Designing a minibinder against acyl carrier protein

The target is a bacterial acyl carrier protein, which ferries growing chains during fatty acid synthesis. Its site is a mostly helical surface where a hydrophobic patch meets several acidic side chains.

Target sequence: MSDTFEQVKAVIMDVMKIDGEGITMETRFVEDLKADSMDQFFLIDGFCEKFNMSISDEDARQIRTVGDAVRYIDAHRG

Starting binder, 85 residues: QSEREKYRRAFRKLLGSLSEVESPAVLDYLIDILESLLRAVQASKEKDPELARFLQELIRDGKRARVEDFPALRRRAAAMLRRAQ

Co-folded model of the target and the binder:
């Protein structure tokens, strides 16, 4: 697993207060982790803070899996 | 730190997003978050009826808004954000 993946997983565990066991690149925030819209908002905020970046609301709409987040972050990390 | 502070901070960030909204798809996305936030605020042991009222009004107005209404919606969101800071 990439360094980005492990950092993303840590943010998910912190925001959602869950054990990260079983989280993969294919894990879906809504369907698998049961994230509601507010959870998803806080996850995006957590990623922005952790990786010192901004994510537009338009792009945030497209982040549906852990892999989506990892790929987005890898493409936009400064 | 408290749930009330957490929800008010989330509200301020959502107001910031609303103050820049330009597309119906992004507005719909933001309304979904506002509805989820309202449910959390209403379920919280730390009551915040003022925040609940603001959320209810924004959700109502956002659902009714057409593209021609976006400038007014943006201005209202910006004004609310200034008062909340």
């Amino acid at each position: 697993m990439s360094d980005t993946f492990e950092q993303v997983k840590a943010v998910i565990m912190d925001v959602m207060k869950i054990d990260g066991e079983g989280i993969t690149m294919e894990t879906r925030f809504v369907e698998d982790l049961k994230a509601d819209s507010m959870d998803q908002f806080f996850l995006i905020d957590g990623f922005c803070e952790k990786f010192n970046m901004s994510i537009s609301d338009e792009d945030a709409r497209q982040i549906r899996t852990v892999g989506d987040a990892v790929r987005y972050i890898d493409a936009h990390r400064g | 730190q408290s749930e009330r502070e957490k929800y008010r901070r989330a509200f301020r960030k959502l107001l910031g997003s609303l103050s820049e909204v330009e597309s119906p798809a992004v507005l719909d996305y933001l309304i979904d978050i506002l509805e989820s936030l309202l449910r959390a605020v209403q379920a919280s042991k730390e009551k915040d009826p003022e925040l609940a009222r603001f959320l209810q009004e924004l959700i109502r107005d956002g659902k009714r808004a057409r593209v021609e209404d976006f400038p007014a919606l943006r201005r209202r969101a910006a004004a609310m954000l200034r008062r909340a800071q």

On the binder's first helix, K6, Y7, A10 and L14 cover the target's M38, F41 and F42, while K13 forms a salt bridge with target D45 and S17 hydrogen bonds to target D57. On its second helix, I33, S36 and L37 share the hydrophobic patch, while V26 and Y29 meet the target's D57, E58 and R61. All structures and outcomes here are computed, and none has been measured. Each mutant is built from the running best, initially the starting binder.

1. Problem: Any binding benefit from L14M, Y29R, L30N and I33H? Solution: None, they are a large predicted liability. No reliable complex emerges. Binder L14 and I33 normally rest on target F41, and polar histidine may suit that ring poorly, though four simultaneous substitutions obscure the cause.

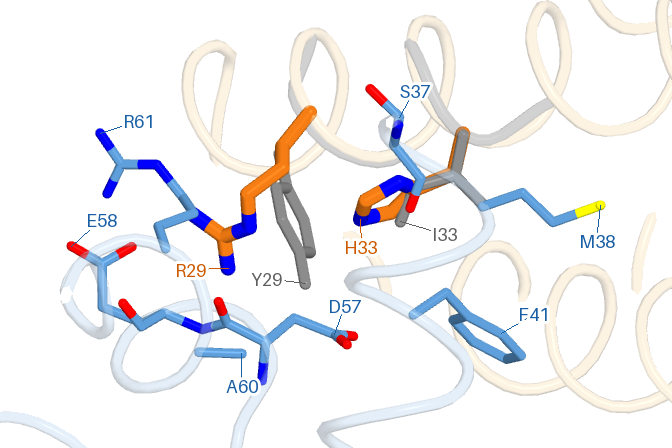
I33H and Y29R overlaid on the earlier pose near target F41, D57 and R61, with old side chains gray, new ones orange and target residues blue. Each close-up shows one of several predicted models, with close polar atoms joined by dashes; only those that persist from model to model count as bonds in the text.

2. Problem: Are A10F, L14W, Y29L and I33M bad news for binding? Solution: Yes, predicted binding suffers badly. The binder's placement becomes uncertain. Its A10 and L14 already touch target F41, so two large rings may overcrowd the patch.

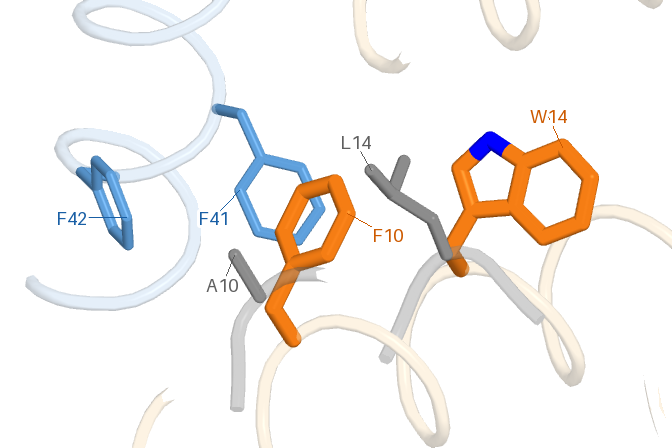
A10F and L14W on the earlier pose, beside target F41 and F42.

3. Problem: What is the net effect of E3I, Y7W and Y29F? Solution: A large net loss in predicted binding. No dependable pose remains. Binder Y29 loses a hydroxyl that may suit its charged neighbours, target D57 and R61, but the other substitutions could contribute.

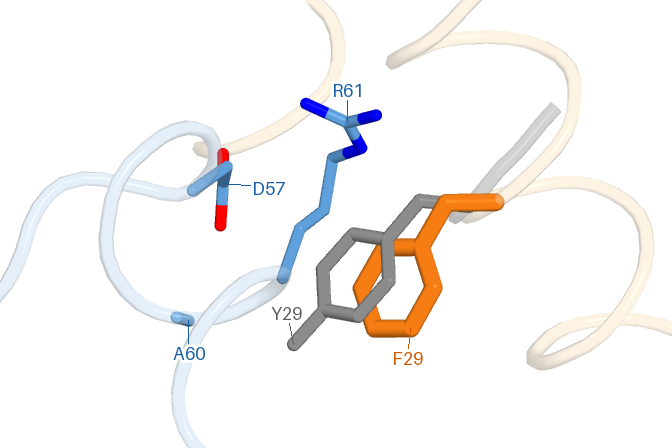
Y29F on the earlier pose, near target D57, A60 and R61.

4. Problem: What happens to affinity when V26L and Y29R are introduced? Solution: Predicted affinity falls steeply. The new contacts are uncertain. Leucine adds bulk where binder V26 meets target E58, and arginine, though attractive to target D57, might be repelled by target R61.

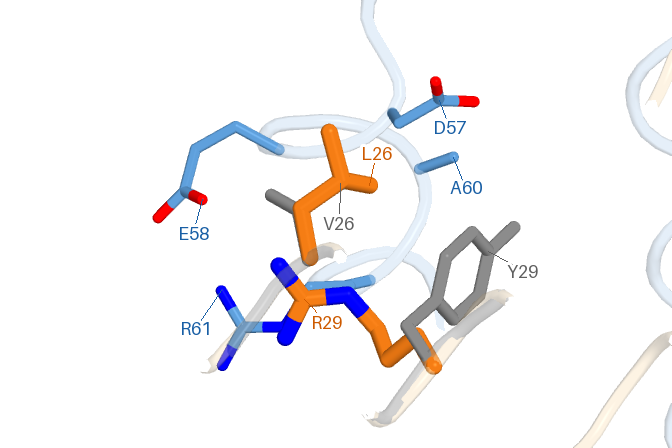
Y29R and V26L on the earlier pose, near target D57, E58 and R61.

5. Problem: Does binding benefit from L14F, Y29R and L37F? Solution: No, the predicted cost is heavy. The binder finds no convincing position. Rings replace leucines that lie against target F41 and M38 and may crowd them, while the loss of binder Y29 is again a suspect.

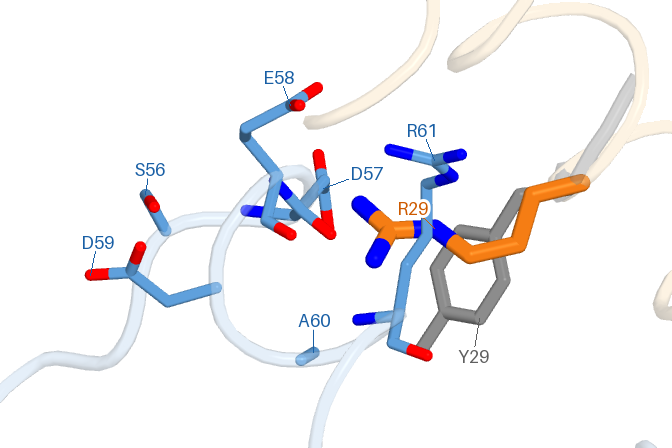
Y29R on the earlier pose, beside target D57 and R61.

6. Problem: Frankly, do L14E and Y29A spell trouble? Solution: Yes, modelled binding suffers greatly. No clear arrangement emerges. Glutamate would put charge against target F41, and alanine removes the ring that lies along target D57 and R61.

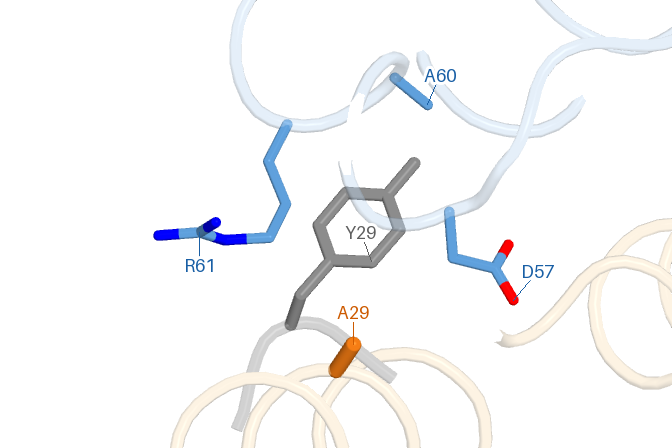
Y29A on the earlier pose, near target D57, A60 and R61.

7. Problem: On balance, what do K6I, A10D and S36T do? Solution: They bring a large predicted loss. The docking becomes unreliable. Binder A10 sits against target F41 and F42, where burying an aspartate is probably costly.

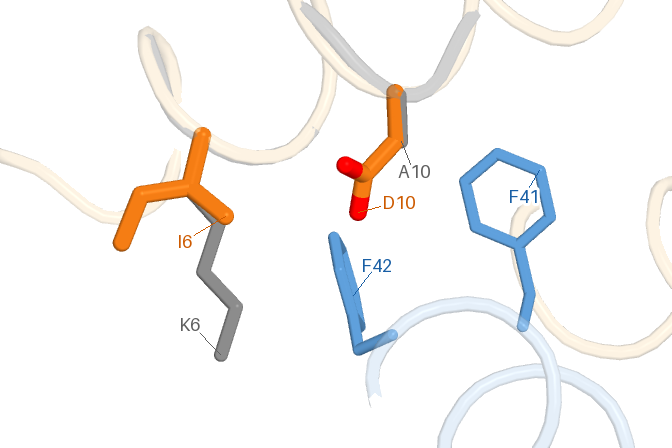
A10D and K6I on the earlier pose, against target F41 and F42.

8. Problem: How does affinity respond to V26R, Y29Q and S36Y? Solution: Computed affinity drops sharply. The pose is unresolved. Binder S36 hydrogen bonds to the backbone of target M38, a close approach that tyrosine probably cannot reproduce.

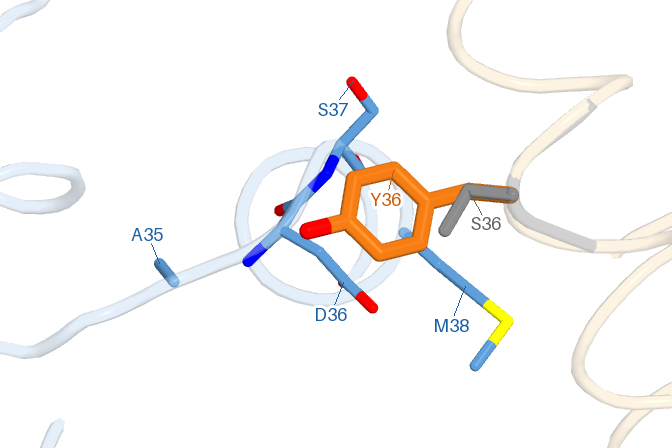
S36Y on the earlier pose, near target D36, S37 and M38.

9. Problem: Is anything gained from A10F and V26W? Solution: No, they are a serious predicted liability. Even with binder Y29 intact, no trustworthy complex appears. Both substitutions enlarge small side chains, suggesting limited room at the target's phenylalanines, its E58, or both.

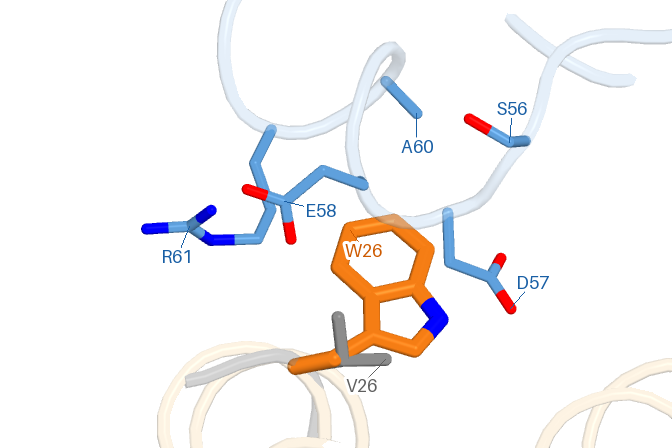
V26W on the earlier pose, near target D57, E58 and R61.

10. Problem: Do L37Q and F54E hurt binding? Solution: Yes, severely, by prediction. The binder cannot be placed with confidence. Its L37 touches target M38, whereas its F54 has no steady target contact, and making both polar may destabilize the binder's own fold.

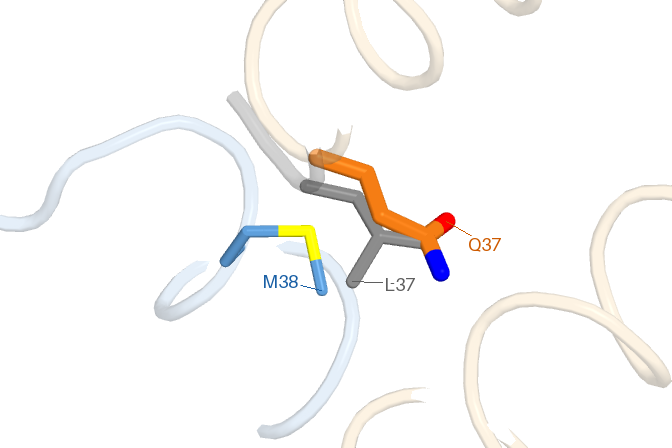
L37Q beside target M38.

11. Problem: What is the net result of Y7W and L58V? Solution: A net gain in predicted binding. Binder Y7 touches only target M38, but tryptophan also reaches target F42, perhaps offsetting the loss of binder S36's hydrogen bond. Binder position 58 stays off the interface, yet neither substitution can take sole credit. This mutant becomes the running best.

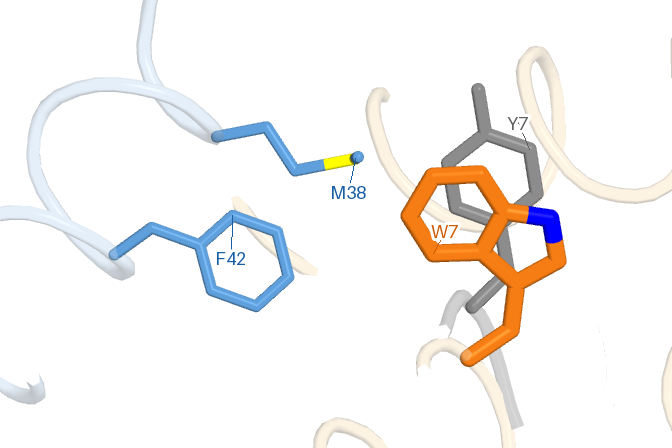
Y7W beside target M38 and F42.

12. Problem: Where does affinity go with K6R, I33V and S36T? Solution: Far down, in the model. Binder position 6 loses its contact with target F42, which may matter. Binder V33 adds contact with target M38, and binder S23 and D32 gain hydrogen bonds to target E58 and S37, so added contacts alone are a poor guide.

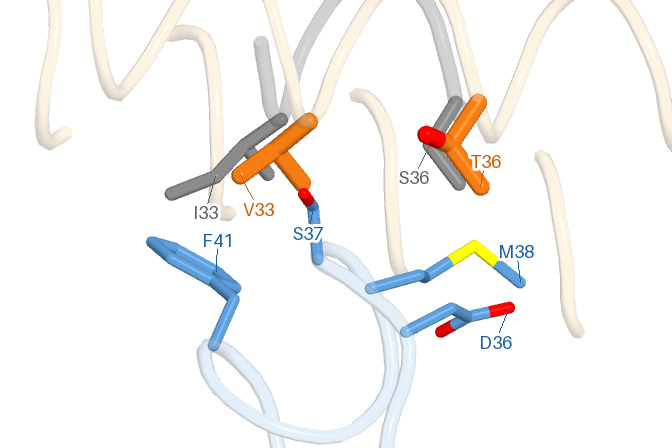
I33V and S36T near target S37, M38 and F41.

13. Problem: Any advantage in A10L, S17A and A40L? Solution: None, the predicted penalty is large. The placement is doubtful. Alanine cannot make binder S17's side-chain hydrogen bond to target D57, and the leucines may overfill the space around target M38, F41 and F42.

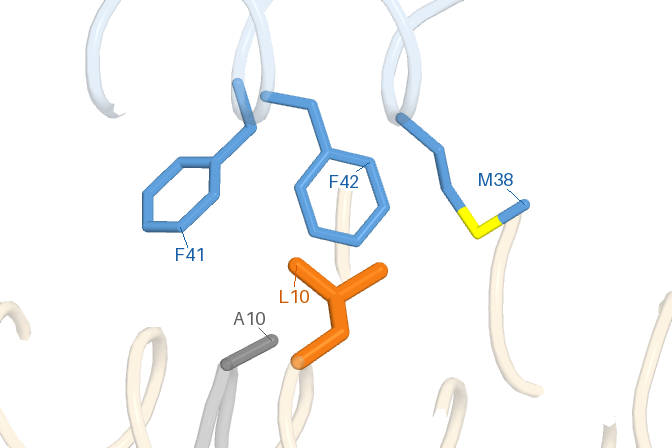
A10L beside target M38, F41 and F42.

14. Problem: Plainly put, are K13E, L14F and L37V bad news? Solution: Yes, expected binding is far weaker. No credible pose survives. Binder K13 forms salt bridges with target D45 and E49 in the running best, so reversing its charge probably turns attraction into repulsion.

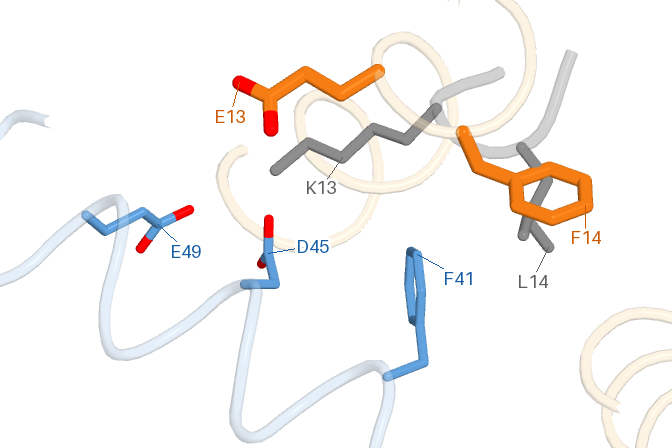
K13E and L14F on the earlier pose, near target F41, D45 and E49.

15. Problem: What do W7Y, A25E and A77S add up to? Solution: A predicted gain in binding. The restored tyrosine gives up target F42, and binder S36 regains its hydrogen bond to target M38. Binder E25 only grazes target R61, though their opposite charges may help, and binder S77 is off the interface. All three substitutions enter the running best.

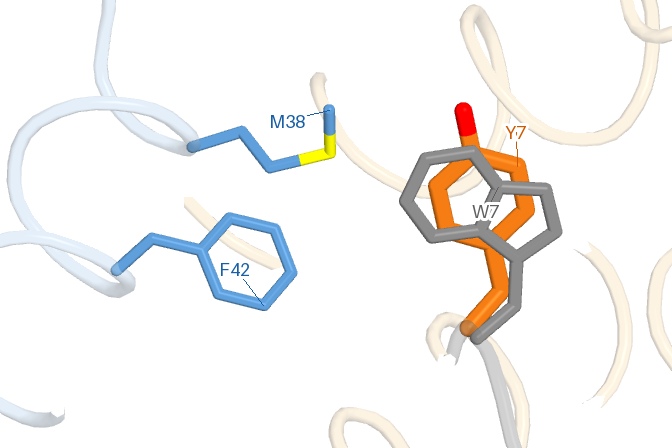
W7Y beside target M38 and F42.

16. Problem: What becomes of affinity with R12P, L37G and A79E? Solution: Predicted affinity plunges. Glycine nearly abandons target M38, and binder S36 loses its hydrogen bond. Binder positions 12 and 79 have no steady target contact, but proline may distort the first helix, which carries much of the interface.

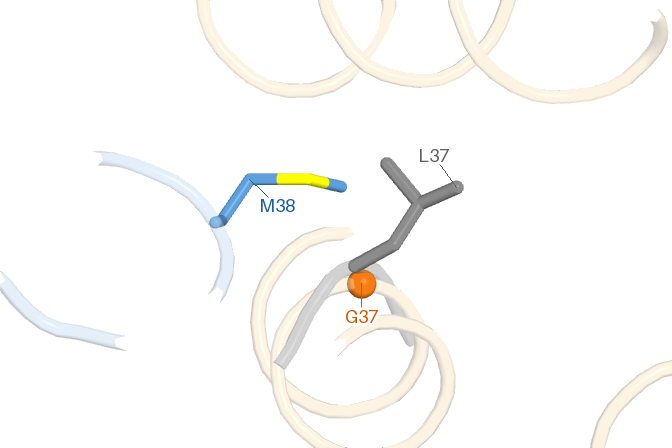
L37G beside target M38.

17. Problem: Does binding profit from A10L, I33M and S36N? Solution: No, the computed setback is large. The complex is left uncertain. All three positions already fit against the target, around S37, M38, F41 and F42, and longer side chains may push the partners apart.

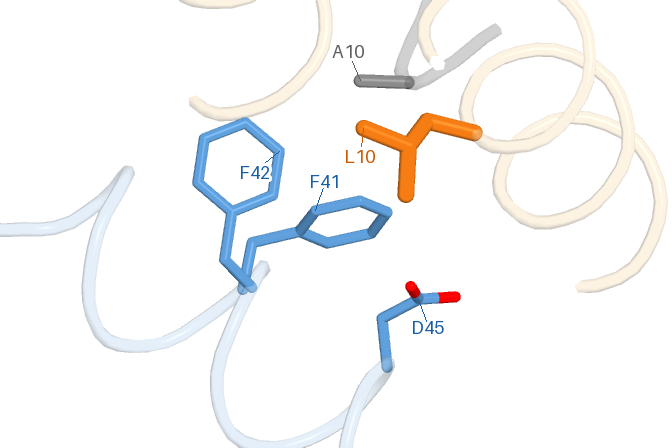
A10L near target F41, F42 and D45.

18. Problem: Are Y7M, V26Y and L30Y harmful? Solution: Yes, predicted binding deteriorates greatly. No firm pose emerges. Methionine removes the ring lying on target M38, while the new tyrosines may crowd target D57 and E58.

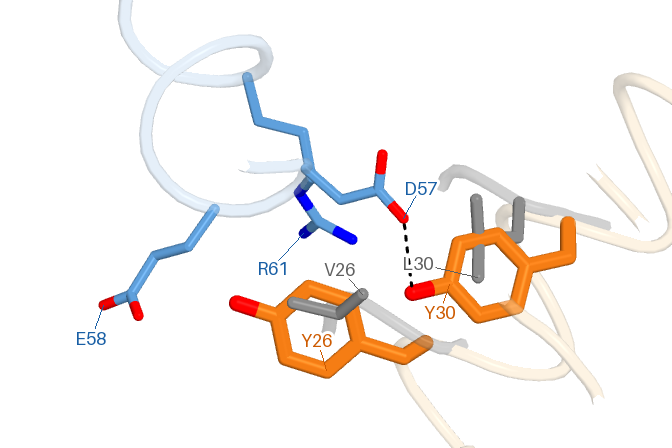
V26Y and L30Y near target D57, E58 and R61.

19. Problem: What is the overall effect of L37G, G62A, R75A and A79E? Solution: A net gain in modelled binding. Binder G37 only brushes target M38 and binder A40 leaves it, but binder Y7 reaches target F42 and binder R9 gains a salt bridge to target D45. The other three substitutions lie off the interface, where G62A may steady a helix. Mutant 16 shares L37G and A79E, suggesting that its proline hurts, that G62A and R75A help here, or both. All four substitutions are kept.

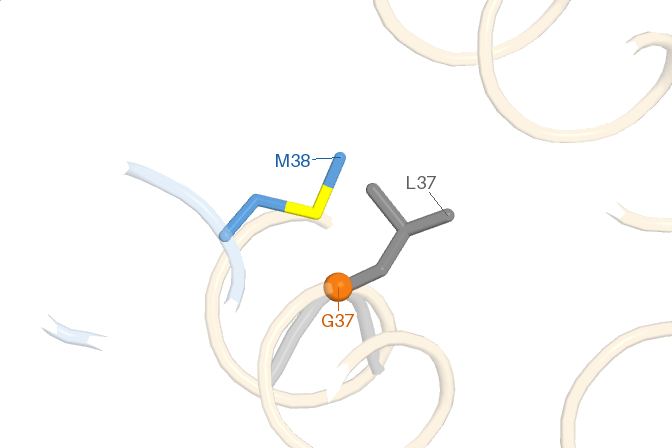
L37G beside target M38.

Mutant 19 is the overall best, with far better predicted binding than the start. It carries A25E, L37G, L58V, G62A, R75A, A77S and A79E.

Final sequence: QSEREKYRRAFRKLLGSLSEVESPEVLDYLIDILESGLRAVQASKEKDPELARFLQEVIRDAKRARVEDFPALRARSAEMLRRAQ

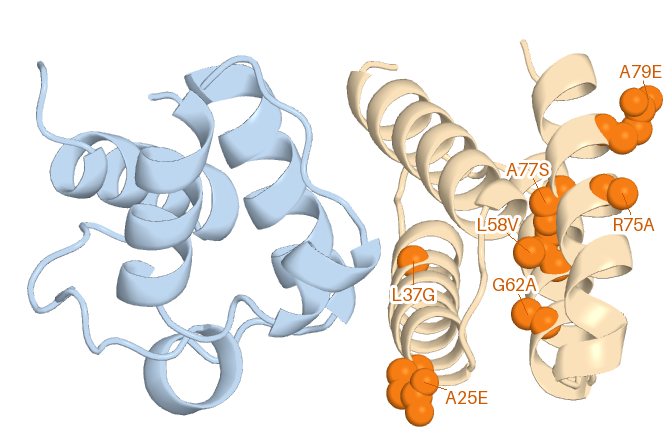
The final complex, with the target pale blue, the binder pale orange and side chains that differ from the start as orange spheres.

What, then, does this target want? Over its M38, F41 and F42, the predictions favor a binder with an aromatic residue at position 7, a small A10, aliphatic L14 and I33, and K6 lying against target F42. They favor positive binder residues, R9 and K13, facing the target's acidic D45 and E49. Small binder serines, S17 and S36, supply hydrogen bonds to target D57 and the M38 backbone. At the charged edge, the binder's compact V26 meets target E58, its Y29 spans target D57, A60 and R61, and its E25 rests against target R61.

The predictions disfavor mutants that add bulk at binder positions 10, 26 or 36, put acids at 10, 13 or 14, replace L14, Y29 or I33, or place proline in the first helix. Each warning is an inference from substitutions made in groups. The favored designs preserve the central contacts and vary the margins and the supporting helices, where even binder L37 can be given up in suitable company.